# Nanobody variants against a Pseudomonas transporter

The target was a transporter from Pseudomonas.

Target sequence: MKPFALKGLRKTNGLLFGLLLTSFASTALAQVEVKVEDPWVRATVPSQPATGAFMRLTASEDVKLVRVSSPVAAKTELHEMTMKDGVMTMKPLPSLQLPANQPVTLDTHGYHIMLINPKEQIKEGATVPLTLTVVDDAGNETSVKVDAPVRPLASGEDDLPD

Starting nanobody (VHH), numbered sequentially along the chain: QVQLVESGGGLVQAGGSLRLSCAASGFTGGIPAMAWFRRAPGKEREFVAAINGLIDVTFYTDSVKGRFTISRDHAKNTVSLQMNSLRPEDTAVYYCAALTRDFTSREGYDYWGQGTRVTVSA

Co-folded model of the target and the binder:
Amino acid sequence: MKPFALKGLRKTNGLLFGLLLTSFASTALAQVEVKVEDPWVRATVPSQPATGAFMRLTASEDVKLVRVSSPVAAKTELHEMTMKDGVMTMKPLPSLQLPANQPVTLDTHGYHIMLINPKEQIKEGATVPLTLTVVDDAGNETSVKVDAPVRPLASGEDDLPD
Amino acid sequence: QVQLVESGGGLVQAGGSLRLSCAASGFTGGIPAMAWFRRAPGKEREFVAAINGLIDVTFYTDSVKGRFTISRDHAKNTVSLQMNSLRPEDTAVYYCAALTRDFTSREGYDYWGQGTRVTVSA
Repeated sequence: MKPFALKGLRKTNGLLFGLLLTSFASTALAQVEVKVEDPWVRATVPSQPATGAFMRLTASEDVKLVRVSSPVAAKTELHEMTMKDGVMTMKPLPSLQLPANQPVTLDTHGYHIMLINPKEQIKEGATVPLTLTVVDDAGNETSVKVDAPVRPLASGEDDLPD
Repeated sequence: QVQLVESGGGLVQAGGSLRLSCAASGFTGGIPAMAWFRRAPGKEREFVAAINGLIDVTFYTDSVKGRFTISRDHAKNTVSLQMNSLRPEDTAVYYCAALTRDFTSREGYDYWGQGTRVTVSA
């Protein structure tokens, strides 16, 4: 009177269910979301060699903004502008950190996007399409499409308070 | 050769307005970056306002914010300083300055005008 086979099979079944549960964890990776607030582009006069694009970005995870593109410009760059003792410094950035759930502002006085050699005059009332590429720590890229309204030439700086 | 010529200085009563202009010549391409500095009697030259000529981004010293406006005319290759609500302490010689296209240098501005005098009477 020895029920030997039933005890051995029960132990094996518990192990198989544990492995299946761990497989679901690998599919739970959330896609990176990037919230874009208040996007805009400064209008140009004819033949103006560059203009800026501005916005506020909040990523759901730690990512880097590594590229910007737009069909309206020959070249697009991320830049940092600083001013100290009357000296202006502006340099291109290879990337911009977007820490998880922290707003990063691209404005007229710090980080911004340069639209270089616009193909045509960028007129007030138009909309400029932008594509942002962010990359996470694993190297996964996400593209974010932005439609940026064009504001008058006097936008941004003329409205700055003290 | 690059040349900067200021104009529009003069005598004005406190609370009045003046518009300074800086004509730039000899640049190849657009105006890179331009600034206004001023020197009051017995003082060192100080920063007033600057514009990045590529994207028309502007900067101001605190004492002139809300009163002065720097602007650019791309067609005429000029930079202007509209000065409103003038005060006696704004009395100075105003200089236009230009930075080369290489913004990575922190050496300051490469070209300077001769200056235009602004006198604000009490």

However plausible, the structures and binding effects described here were all computed, and none was measured.

## Trial 1: F59L

Judged against the starting design, the F59L variant's predicted hold on the target was looser. In CDR2, F59 had rested against target M81, M83, M88 and H109. The variant could not be placed reliably, but leucine probably covered this methionine-rich patch less fully than the ring.

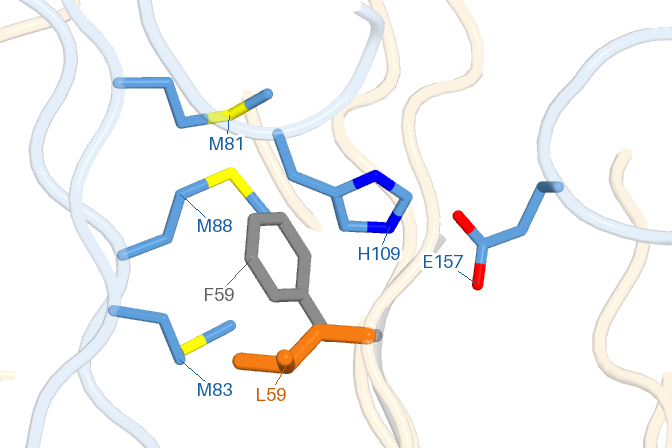
F59L overlaid on the earlier pose, with the old side chain gray, the new one orange, and target M81, M83, M88 and H109 blue. The close-ups each come from a single predicted structure, whose polar contacts are dashed; some don't hold up in repeat predictions, and the text doesn't count them.

## Trial 2: A50M

The A50M variant was assessed next, and its modelled binding was weaker than the running best's. A50 in CDR2 had only grazed target M83 and M88. No dependable pose emerged; there may have been too little room for methionine.

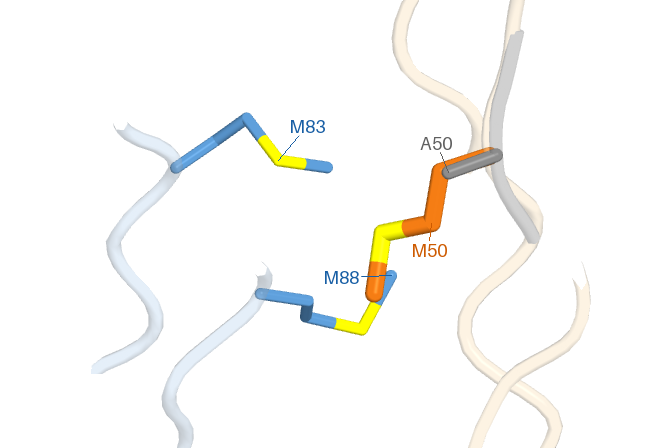
A50M overlaid on the earlier pose, beside target M83 and M88.

## Trial 3: N52A

In terms of predicted binding, N52A was a step backward from the running best. N52 in CDR2 had nestled among target M81, M88 and M90. The variant's placement was uncertain, but shortening the side chain plausibly gave up that fit.

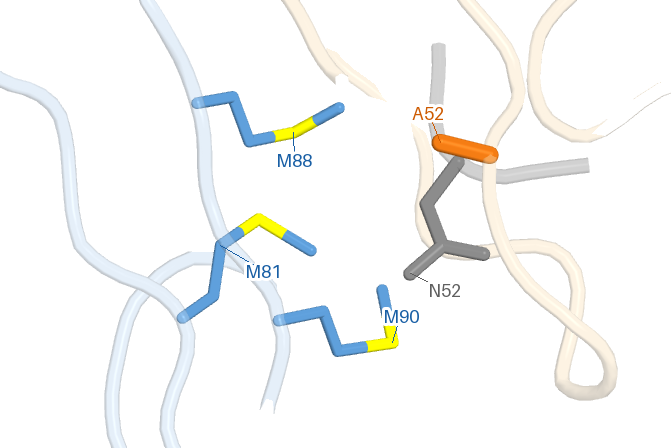
N52A with target M81, M88 and M90.

## Trial 4: F103W

Against the running best, the F103W variant's computed hold was neither firmer nor looser. F103 in CDR3 had contacted target M90, and tryptophan also reached M88, without evident benefit. The starting design remained the running best.

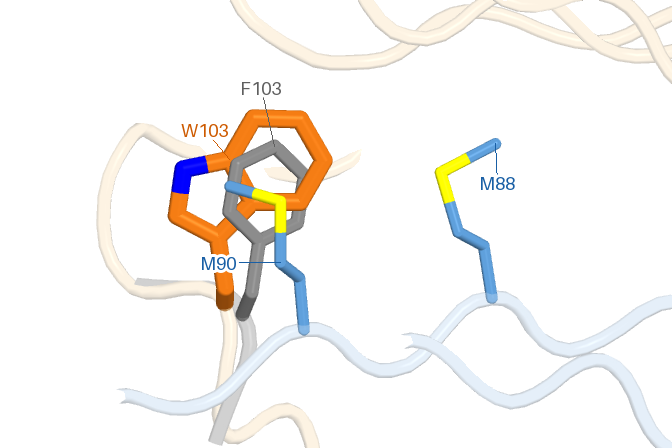
F103W beside target M88 and M90.

## Trial 5: D56G

For the D56G variant, predicted binding was far stronger than that of the running best. The backbone of D56 in CDR2 had hydrogen-bonded to target R42; glycine instead bonded backbone to backbone with target E157. The pose shifted, and the backbones of binder G53 and L54 took over bonding to R42. Binder L54 also met target A50, while binder I55 left target T51.

Glycine's flexibility and small size probably let the loop settle, and removing a negative charge near E157 may have helped. D56G was carried forward.

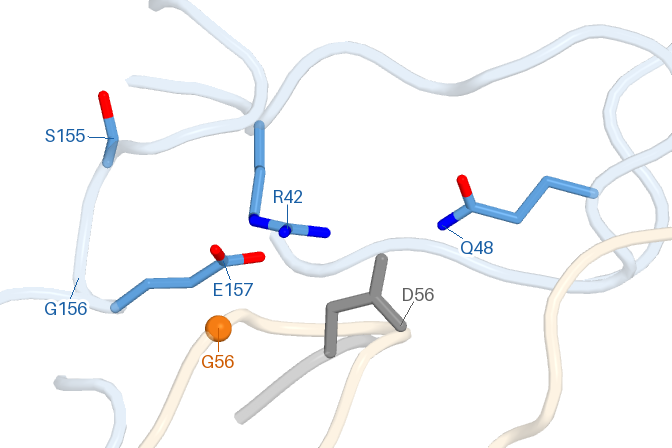
D56G with target R42, Q48, G156 and E157.

## Trial 6: I55E

For modelled binding, I55E was a large step backward from the running best. I55 in CDR2 had sat against target F54, M81, T108, H112 and M114. No trustworthy pose resulted, and this largely nonpolar surface presumably could not compensate for burying a carboxylate.

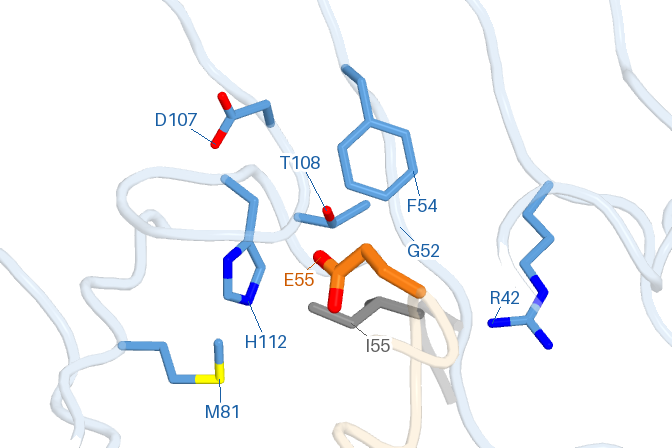
I55E with target F54, M81, T108 and H112.

## Trial 7: G56Y

Compared with the running best, the G56Y variant's expected hold was looser. Tyrosine touched target R42, Q48 and L153, hydrogen-bonding to Q48 and, through its backbone, to R42. However, glycine's backbone bond with target E157 disappeared, as did those from binder G53 and L54 to R42. The added contacts apparently did not repay the lost backbone arrangement.

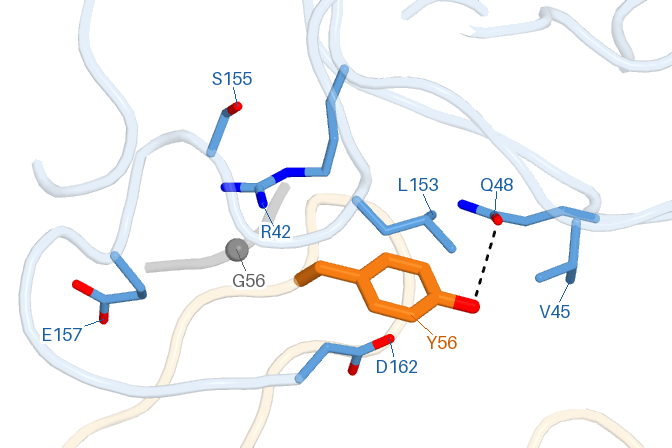
G56Y among target R42, Q48, L153 and E157.

## Trial 8: Y109K

When Y109K was assessed, its predicted binding was far weaker than the running best's. Y109 in CDR3 had hydrogen-bonded to the backbone of target G86 and leaned on V87. The variant's pose was unresolved; flexible, charged lysine was probably a poor substitute for a hydroxyl positioned by a rigid ring.

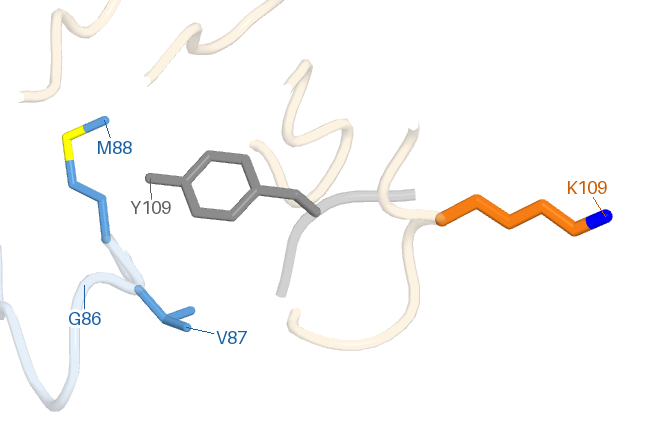
Y109K overlaid on the earlier pose, near target G86, V87 and M88.

## Trial 9: G56A

In computed binding, G56A was a step back from the running best. Alanine contacted target R42, G156 and E157 but lacked glycine's backbone bond with E157. Aspartate, tyrosine and alanine had all trailed glycine, suggesting that this loop fitted best with no side chain here.

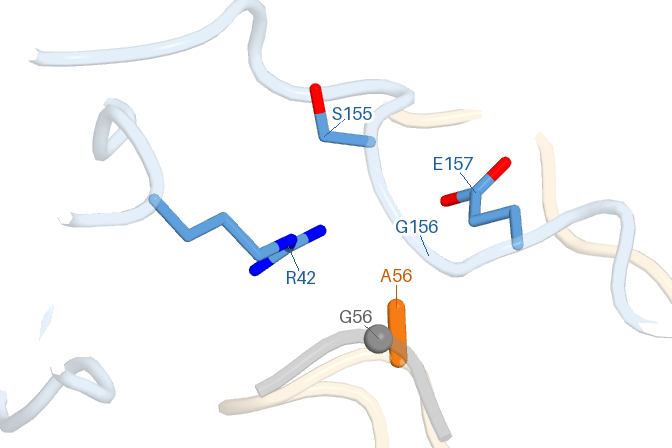
G56A beside target R42, G156 and E157.

## Trial 10: I51L

Judged against the running best, the I51L variant's predicted grip was about the same. I51 in CDR2 had lain against target E157, which leucine only brushed. Binder R72 gained a salt bridge to E157 and binder N52 met target M81, perhaps offsetting the loss. The swap was not kept.

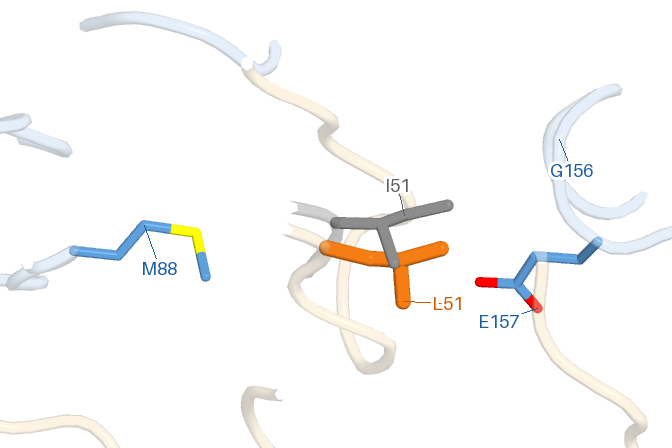
I51L with target M88, G156 and E157.

## Trial 11: F103Y

The F103Y variant's modelled binding was on par with that of the running best. Tyrosine retained phenylalanine's contacts with target H79, M90 and M114, lost I116, and bonded backbone to backbone with M90. The position seemed tolerant of different aromatic rings, and F103 stayed.

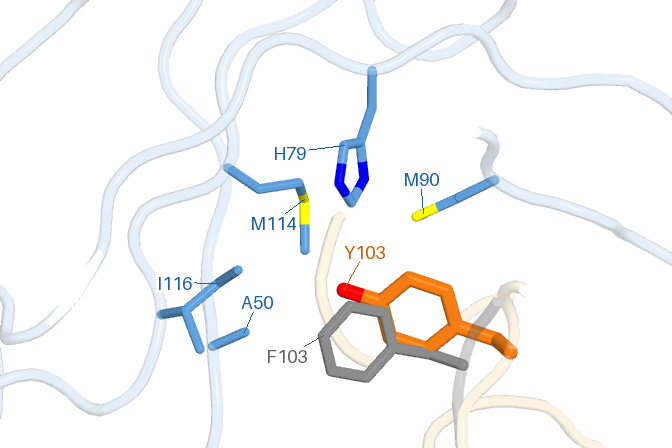
F103Y among target H79, M90, M114 and I116.

## Trial 12: G30F

In terms of predicted binding, G30F was a large improvement over the running best. G30 in CDR1 had scarcely reached target P49, whereas phenylalanine lay across V45, Q48 and P49. Covering this loop's valine and proline probably buried enough nonpolar surface to outweigh the lost contact between binder I55 and target M81. G30F/D56G became the running best.

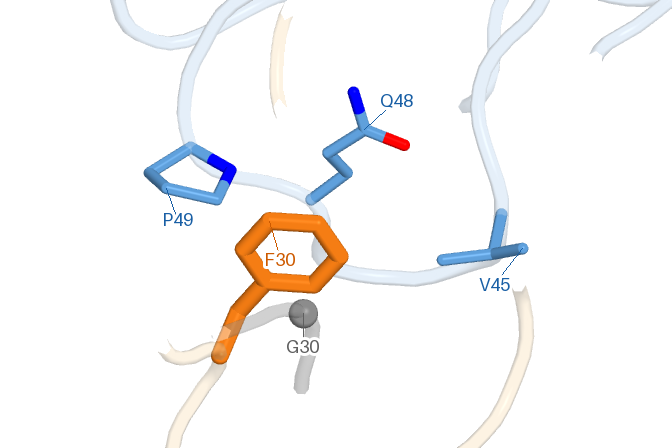
G30F with target V45, Q48 and P49.

## Trial 13: F30L

Set against the running best, the F30L variant's computed hold was looser. Leucine kept target Q48 but lost V45 and P49, and binder L54 parted from target A50. The smaller, branched side chain seemed unable to span the loop as the ring had.

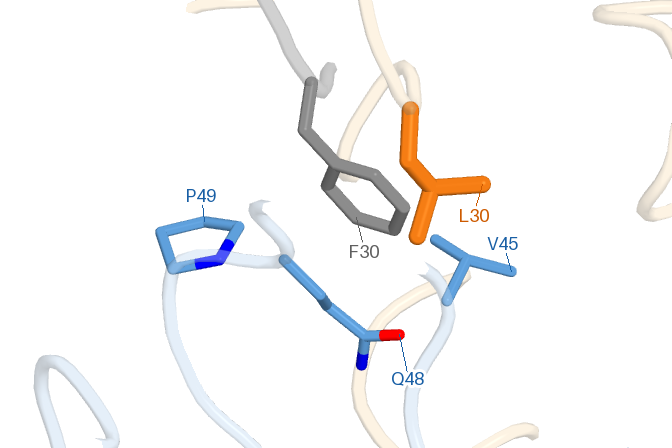
F30L with target V45, Q48 and P49.

## Trial 14: L54Q

For L54Q, expected binding was level with the running best's. Glutamine preserved this CDR2 residue's backbone bonds to target R42 and Q48 and its contact with A50, but lost P49 and M114. The backbone therefore appeared to matter more than leucine's nonpolar bulk. L54 was retained.

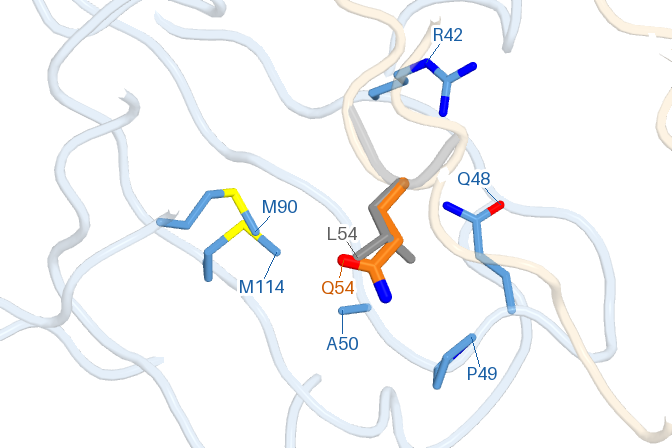
L54Q among target R42, Q48, P49, A50 and M114.

## Trial 15: F30Y

In predicted binding, F30Y was neither a gain nor a loss relative to the running best. Like phenylalanine, tyrosine covered target V45, Q48 and P49, suggesting that the ring was what counted. Binder F103 gained contacts with target A50 and I116 but lost a backbone bond with M90. F30 stayed.

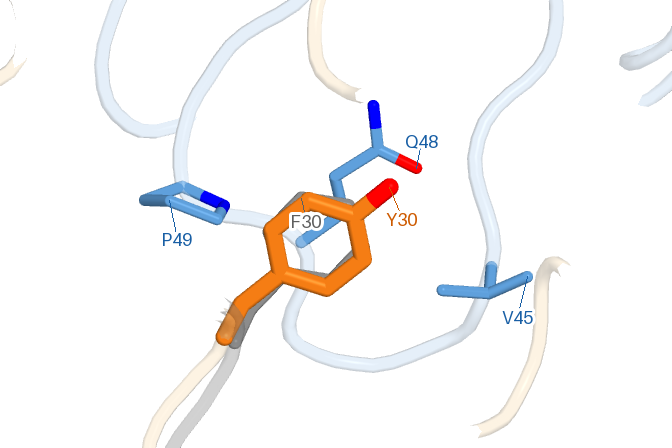
F30Y with target V45, Q48 and P49.

## Trial 16: L54D

Judged against the running best, the L54D variant's modelled hold was looser. Aspartate kept the backbone bonds to target R42 and Q48 and the contact with A50 while losing P49 and M114, just as glutamine had. These contacts did not explain the different outcome; the cost of partly burying a charge was one possibility.

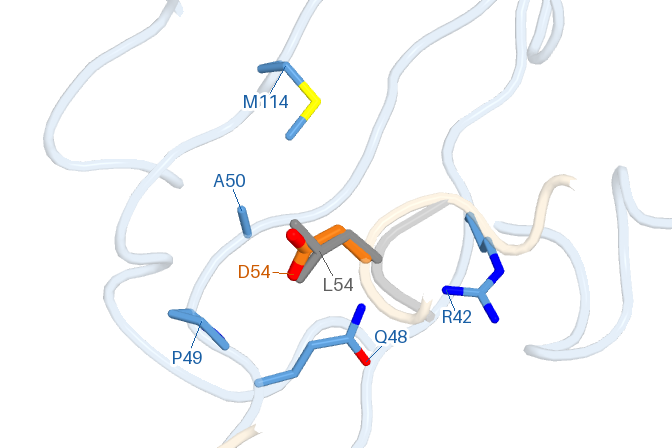
L54D among target R42, Q48, P49, A50 and M114.

## Trial 17: V57G

The V57G variant was assessed, and its predicted binding was stronger than the running best's. V57 in CDR2 had pressed against target T108 and H109, while glycine merely skimmed T108 and G156. Elsewhere, binder L54 gained a backbone bond to target T51, and binder A33 and F103 reached target M88 and T89, respectively. Binder F47, L54 and T104 lost their respective contacts with target M83, M114 and P92.

The benefit may have come from a more pliable loop letting the interface adjust. V57G was carried forward.

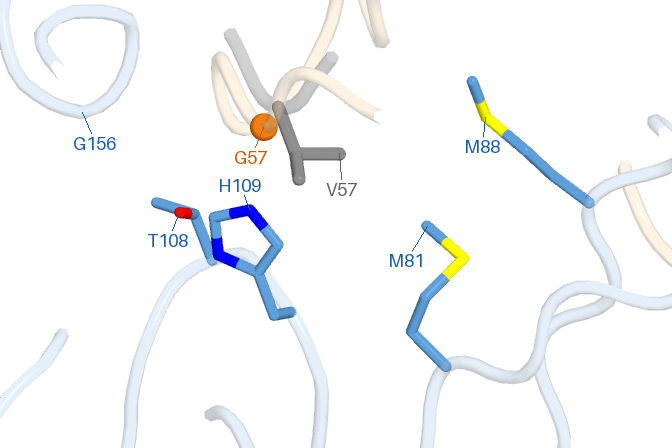
V57G near target T108, H109 and G156.

## Trial 18: S105G

In computed binding, S105G brought neither gain nor loss against the running best. At this CDR3 position, serine and glycine both made only glancing contact with target V87, M88 and T89, so the side chain probably contributed little. The swap was not adopted.

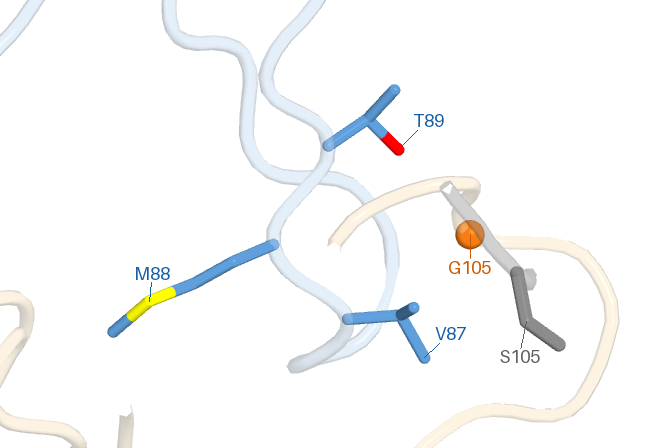
S105G beside target V87, M88 and T89.

## Overall best: G30F/D56G/V57G

The best design carried G30F/D56G/V57G. Its predicted binding was far stronger than the start's, and its interface was modelled with confidence.

Final sequence: QVQLVESGGGLVQAGGSLRLSCAASGFTGFIPAMAWFRRAPGKEREFVAAINGLIGGTFYTDSVKGRFTISRDHAKNTVSLQMNSLRPEDTAVYYCAALTRDFTSREGYDYWGQGTRVTVSA

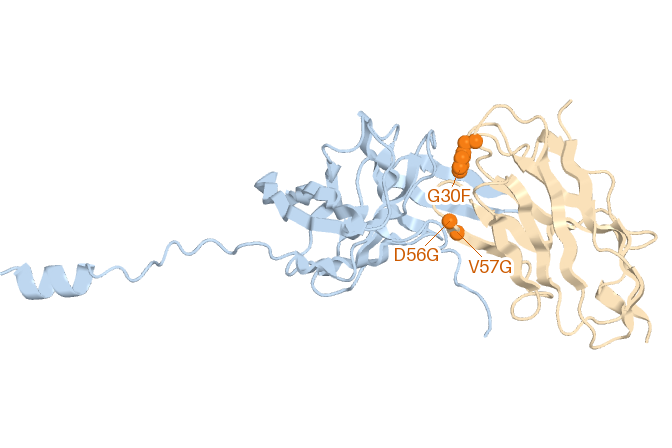
The whole final complex, with the target pale blue, the binder pale orange, and side chains differing from the start as orange spheres.

## What this target wants from a binder

The predictions favored aromatic and nonpolar cover for the target's methionine-rich strands. Binder F59 lay on target M81, M83, M88 and H109, and binder I55 on a patch including target F54 and M114. Any of the aromatics tried at binder 103 served beside target M90. Nearby, binder 52 did better as asparagine than alanine, and binder 50 better as alanine than methionine. On the target's loops, the preference was for phenylalanine or tyrosine at binder 30, across target V45, Q48 and P49, and tyrosine at binder 109, bonded to the backbone of target G86.

The predictions also favored glycine at binder 56 and 57, in a CDR2 whose backbone bonded to target R42, Q48, T51 and H109. Binder 54 could be leucine or glutamine. They disfavored the charges introduced by I55E, L54D and Y109K, leucine in place of the rings at binder 30 and 59, and every side chain tried at binder 56.